Tuning a minibinder against a beta-lactamase-related protein

The target is a beta-lactamase-related domain-containing protein, and its sequence here may cover just one domain. The site combines helical surface with neighboring loops, offering greasy side chains, charged groups and exposed backbone.

Target sequence: MARLTDGDRERLRAAFDRQLAVGLHHGAQLAVYVDGELAANFAGGTSGPDGGETTSETRHLLFSCTKPYAGVGLHQLVERGEADYDDAVVEHWPEFADAGTTKSEITLRHVLSHTAGVPYGEFDDAAEQWGDWDAVVRAMEEIEPVFDPGETPAYHTFNYGWLVGELVRRLSGQHVDEFVAENVFEPLGMERTSIGLGPEEDDDVATLSGFEAFDRCRDPGEGLGVPAAESAEAFNAEAVRRAVIPAANGVGTAADMARFYACIANGGQLDGTRVLDSETVAEATRTHAETDSDGTLSRPARYGLGFWTGGLANDMFGSLSRERMFGHAGLGSVFGWGDPELNVGFAYVTNGIREESWEHAARVAGLSDAVRLALAE

Starting minibinder, 69 residues: MDRIREFFLDFIEFYMELFKEFFRGDGDDDFPEEFEEFLEEVREAKNPAEIRAILDRFFSFVNDRFYRR

Predicted complex (target, then binder):
Amino acid sequence: MARLTDGDRERLRAAFDRQLAVGLHHGAQLAVYVDGELAANFAGGTSGPDGGETTSETRHLLFSCTKPYAGVGLHQLVERGEADYDDAVVEHWPEFADAGTTKSEITLRHVLSHTAGVPYGEFDDAAEQWGDWDAVVRAMEEIEPVFDPGETPAYHTFNYGWLVGELVRRLSGQHVDEFVAENVFEPLGMERTSIGLGPEEDDDVATLSGFEAFDRCRDPGEGLGVPAAESAEAFNAEAVRRAVIPAANGVGTAADMARFYACIANGGQLDGTRVLDSETVAEATRTHAETDSDGTLSRPARYGLGFWTGGLANDMFGSLSRERMFGHAGLGSVFGWGDPELNVGFAYVTNGIREESWEHAARVAGLSDAVRLALAE
Amino acid sequence: MDRIREFFLDFIEFYMELFKEFFRGDGDDDFPEEFEEFLEEVREAKNPAEIRAILDRFFSFVNDRFYRR
């Protein structure tokens, strides 16, 4: 018996279509896996203001929903015995910090939980260098902590990706985009997903648009602090799309992302393929750090290892959020989550960056809560 | 403001439909009344910040009633 009924899908479709009709974004996708099977897969609207039809195959920029993909690559290397979460980064990357410094105490766990103390820096503004991995490595070797490792959570907007990516390279001998493609995307059949675009790959990625806020009562420091239109322009640029930005420039579909979350929600396996051991999933998806006011985002945050975790009444997971939920948002436009109790993988992908994060949270919450209600019985 | 109000009226009505059978178990007569109160608050809201505040309370209300503590 299908746990998501035809009536449930009709209600989800109506909410999804309403968002397009009122103009929250030009195009979107919604996908839901239940009990390891694709139960909903919607697409609608256009792939940009002048784009063609959005289909279930249209690739979208995923922003920070990229972070869990890179994170799983590092988890796999820990499973293989190449590192331990409590290893100092310098153990695997000696050039990262001088011995005896506060920076030399940063661990893999600190990086993955956003407690490393290097949340942002001048390299965030150096988009022309993001495609040069030597520049990335140098920037991370030169960055200085703004707080002691483990002291407080502060979302590491780009630096999470730079640090995880270089750790994957040092531990595996492969660049992070190749490692994750071979060890995560390909095994799961996520055929429309990559971190960045290959140099010769067709750029069929939906054009991003920035959408002004309903209300400009945004507090200073919220989100990235950059207008939605500027973010759209930056990530529509070919150079940025073709770089490897493990924190921010994954491309893919809602169906692929929902499949990824279905795998993690099912203890790290799907359709006879194991991506992570169940013990690794449990460790990665439990809360490792939490705060009432994140040092970067200036709002409550809860972090696993490469994932956000749920359990706040009005967080991005919806009004029915639970602690055991895990997922990630992508800059005012994308959200994915898994729930191991319900055995659900969920992904919501749009080409419309909402200026205010609460507006994006609201449009996702209705869809997320509809799924949870349908399955709660 | 009209566009924002219309969207969030539709938003609360969507939740009413989703939760209709779930909240009306055991003859709880305050269920329709509370949703109507939130709808009225949105109708009377003067700016988007008021709507944001209404939604924060609405989400807490839905969470509390669904999980029953």

Nothing here has been tested at the bench: the structures and all changes in binding are computed. Each mutant is built on the current lead, the best design so far, and compared with it.

We begin with S to T at position 60, in the binder's third helix, where the serine makes no lasting contact with the target. Here the mutation is predicted to lower binding. The mutant cannot be placed reliably on the target, and no lost contact explains why. Threonine branches close to the backbone and may sit poorly in this helix.

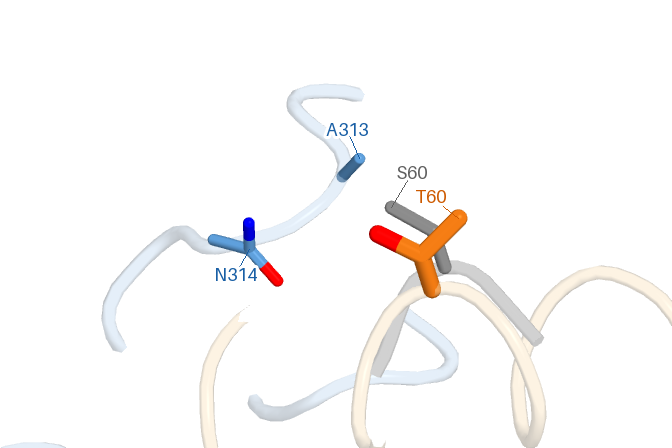
S60T near target A313 and N314, with the old side chain in gray, the new one in orange and target residues in blue. In every panel, a dashed line is a polar contact in that particular model; the discussion ignores those that don't recur across predictions.

Next door comes F to V at position 59, whose ring rests against target S319 and A365. What is modeled in this case appears to impair binding. Again the binder's placement is uncertain, so there are no new contacts to read. Valine is probably too short to fill the space the ring occupies.

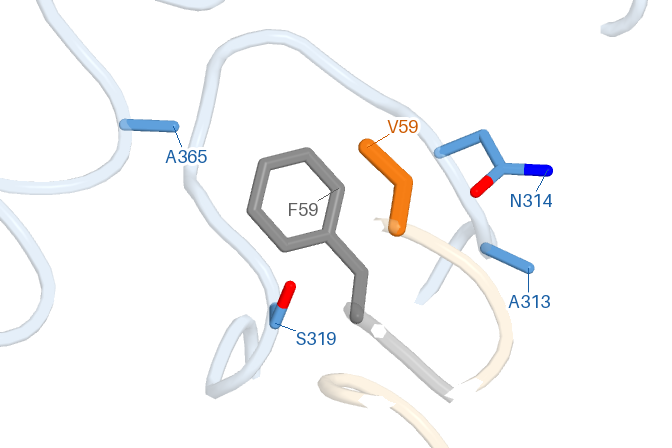
F59V with target A313, N314, S319 and A365.

In the first helix, a mutant changes I to T at position 4, where the isoleucine leans on target F214. This variant is predicted to be a much stronger binder than the starting design. The threonine only grazes target F214 and D215, but its neighbors rearrange: binder R3 and F7 now meet F214, and the backbone of binder M1 hydrogen bonds to D215. Binder F8 leaves F214, F7 leaves target V22, and E6 gives up its salt bridge to target R18. A smaller, more polar residue may let this end of the helix settle differently. T4 enters the current lead.

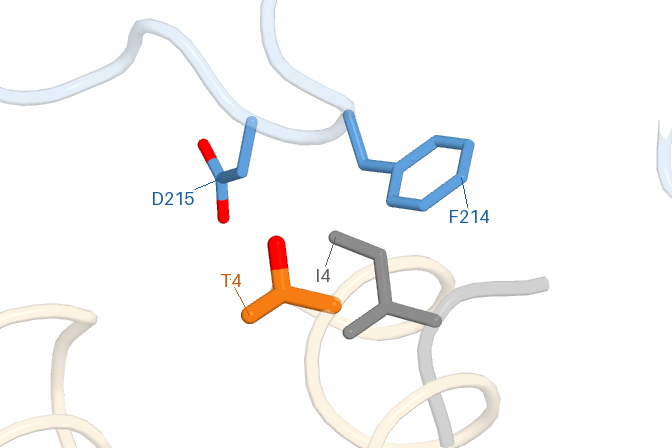
I4T with target F214 and D215.

Near the binder's other end is Y to F at position 67. The tyrosine lies against target L320 and R322 and hydrogen bonds to R372 and the L320 backbone. The predicted effect on binding is strongly negative. Phenylalanine keeps the packing but not the hydrogen bonds, and binder R52 loses a salt bridge to target E356. With these neighbors, the tyrosine's hydroxyl may be helping to anchor the helix.

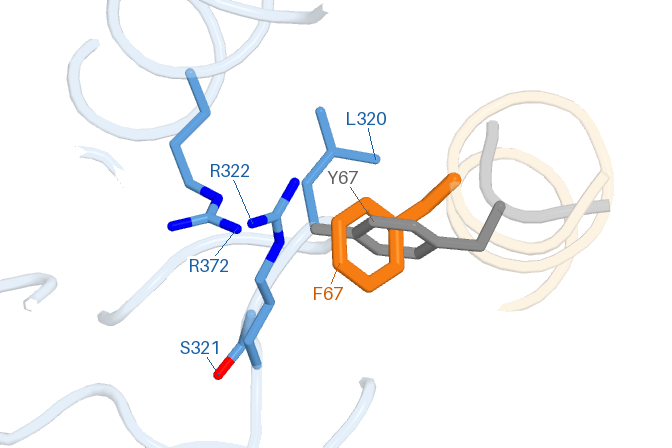
Y67F with target L320, S321, R322 and R372.

One turn back, we have N to L at position 63. The asparagine touches target A313 and hydrogen bonds to the backbone of S319. Here the mutation lowers predicted binding sharply, and the model finds no dependable arrangement for the complex. Leucine's side chain cannot hydrogen bond, so it probably leaves the target's exposed backbone without a partner.

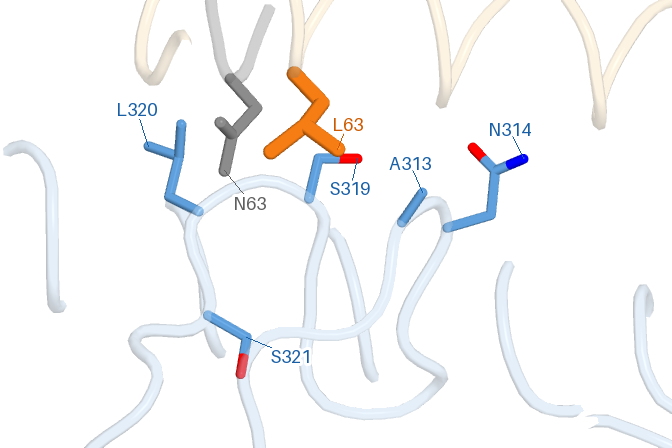
N63L with target A313, N314 and S319 to S321.

Another mutant takes F to K at position 66, where the ring nestles among target L320, L373 and A376. As modeled, this appears to impair binding. The lysine still touches L320 and adds a hydrogen bond to the target's S321 backbone, but it leaves L373 and A376, and binder Y67 loses its hold on L320 and R322. The new bond seems poor compensation for uncovering a greasy patch.

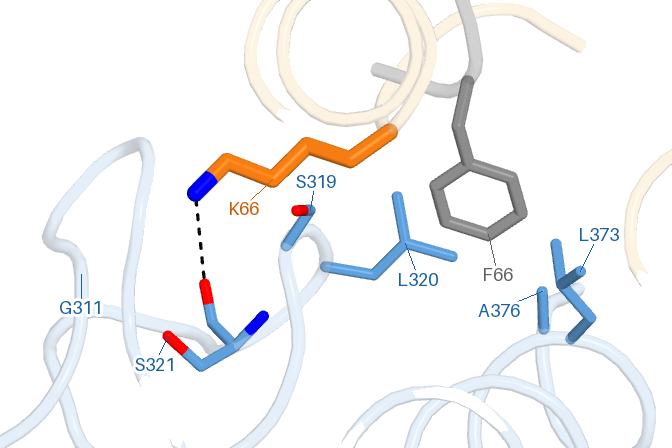
F66K with target L320, S321, L373 and A376.

Earlier in the third helix is R to Y at position 52. The arginine forms a salt bridge with target E356 and lies along W358. This variant is expected to be a stronger binder than the current lead. Tyrosine packs against those same residues, while binder L18 reaches target R11 and binder P48 reaches target D215. Binder Y67 loses its hydrogen bond to target R372. A rigid aromatic ring beside the tryptophan may be worth more than the salt bridge, and Y52 is carried forward.

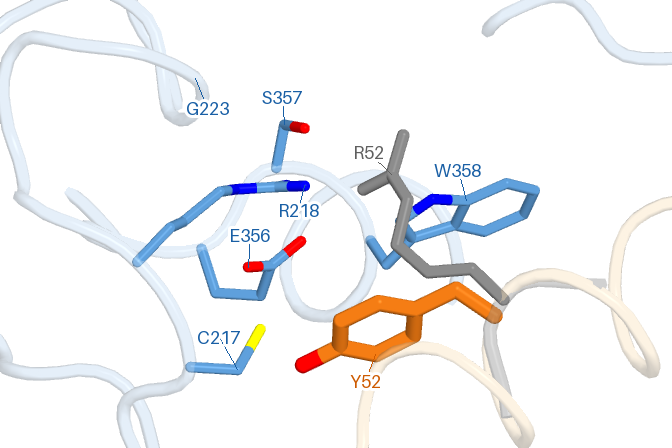
R52Y with target C217, R218, E356 and W358.

Then comes A to G at position 49, where the alanine just brushes target C217. The computed effect on binding is roughly neutral. Glycine makes a similarly faint contact with target E222, suggesting that this position contributes little. The current lead keeps its alanine.

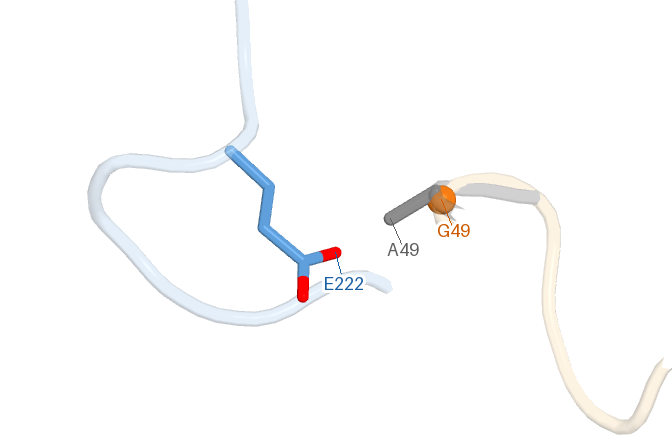
A49G with target E222.

The next mutant combines F to L at position 19, Y to E at position 52 and F to L at position 59. Binder F19 touches target L373, Y52 touches E356 and W358, and F59 spans N314, S319, W358 and A365. Here the mutations lower predicted binding substantially. Binder L19 hardly reaches L373, and L59 packs only against N314, though its backbone hydrogen bonds to S319. Binder E52 stays on W358 and gains a salt bridge to target R218, but sits near the like charge of E356. Lost aromatic surface and repulsion are both plausible causes, and the blame cannot be pinned on one mutation.

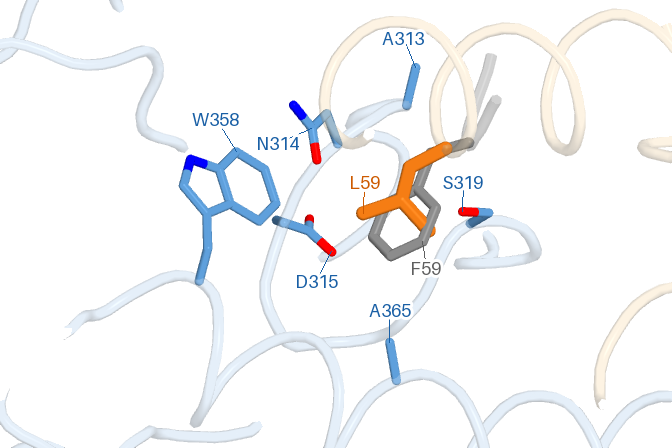
F59L with target N314, S319, W358 and A365.

Back in the first helix is F to Y at position 14, whose ring sits against target A15 and G366. In the model, this appears to leave binding about the same. Tyrosine keeps those contacts and adds a hydrogen bond to the G366 backbone. That bond may only repay the cost of taking the hydroxyl away from water. F14 stays.

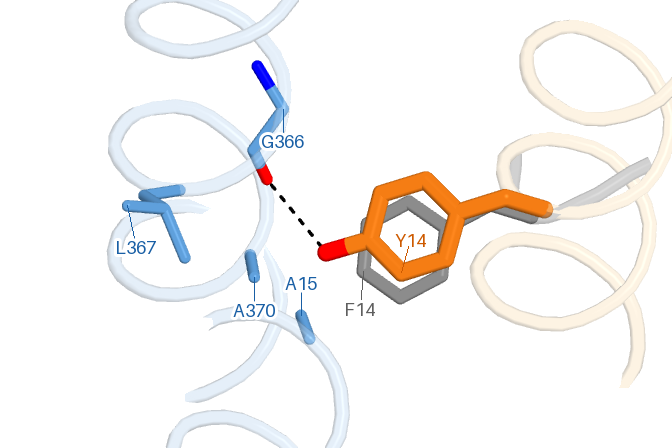
F14Y with target A15, G366, L367 and A370.

Another combination brings V to Q at position 62, N to R at position 63 and Y to F at position 67. Binder V62 touches target S319 and L320, N63 hydrogen bonds to the S319 backbone, and Y67 rests on L320 and hydrogen bonds to its backbone. This variant is predicted to bind more strongly than the current lead. Binder Q62 hydrogen bonds to S319, while R63 stretches across target G311 and A313 and bonds to the backbones of S319 and S321. F67 remains on L320. Elsewhere, binder F11 and D56 gain contacts with target W358.

No single mutation can take the credit, and all three are carried forward. Y67F fared badly alone, but the tyrosine had since lost its bond to target R372, and the new polar neighbors may make its hydroxyl dispensable.

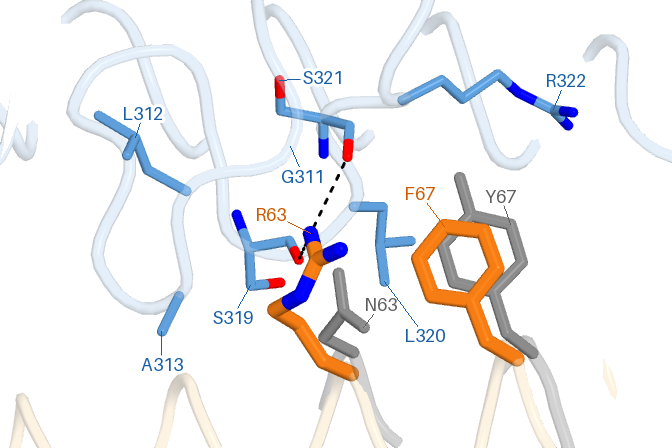
N63R and Y67F with target G311, A313 and S319 to R322.

In the loop before the third helix is N to T at position 47, where the asparagine has no persistent target contact. The predicted effect on binding is about neutral. Threonine makes none either, which likely explains the result, and N47 stays.

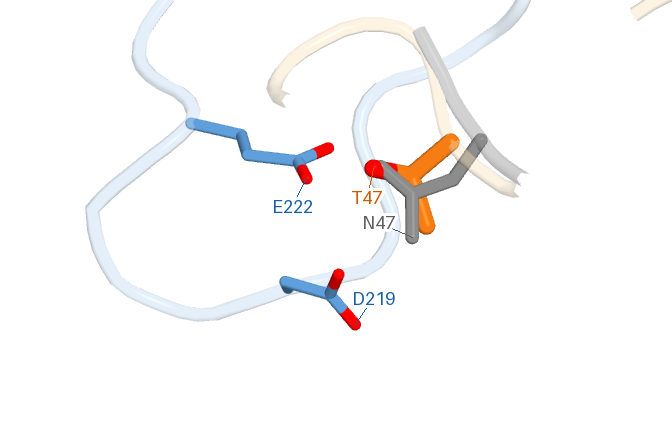
N47T with target D219 and E222.

A different loop carries D to E at position 26, also clear of the target. Here the mutation keeps predicted binding steady. The glutamate preserves the charge and stays out of contact. Hydrogen bonds from binder Y52 and D56 shift with no apparent benefit, and D26 is retained.

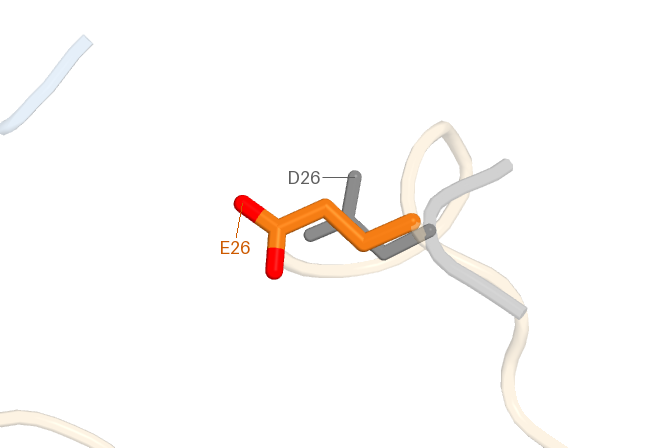
D26E, with no target residue close enough to draw.

The best design overall carries I4T, R52Y, V62Q, N63R and Y67F. It is predicted to bind far better than the starting design, with a confidently modeled interface.

Final sequence: MDRTREFFLDFIEFYMELFKEFFRGDGDDDFPEEFEEFLEEVREAKNPAEIYAILDRFFSFQRDRFFRR

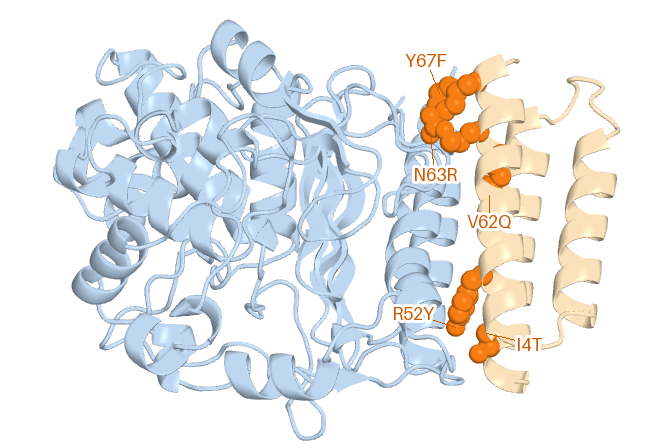
The final complex, with the target in pale blue, the binder in pale orange and the changed side chains as orange spheres.

For this target, the predictions favor a broad aromatic face with polar groups placed around it. Binder F7, F8, F11, F14, L18, F19 and F22 cover the target from F214 and W358 across to L373, while binder D10 pairs with target R18 and Y15 hydrogen bonds to target D369. Large rings are favored at binder position 59, between target S319 and W358, and at 66, against L320 and L373. Tyrosine is preferred to arginine at 52, and threonine to isoleucine at 4, beside target D215. The target loop around S319 seems to want hydrogen-bond donors, supplied by binder Q62 and R63, with a ring at 67 against L320.

The predictions argue against shrinking binder position 59, or placing threonine at 60, leucine at 63 or lysine at 66. Phenylalanine at 67 fares well only alongside the mutations at 62 and 63, and an acid at 52 is suspect, though never tested alone. The substitutions tried at 14, 26, 47 and 49 make little predicted difference.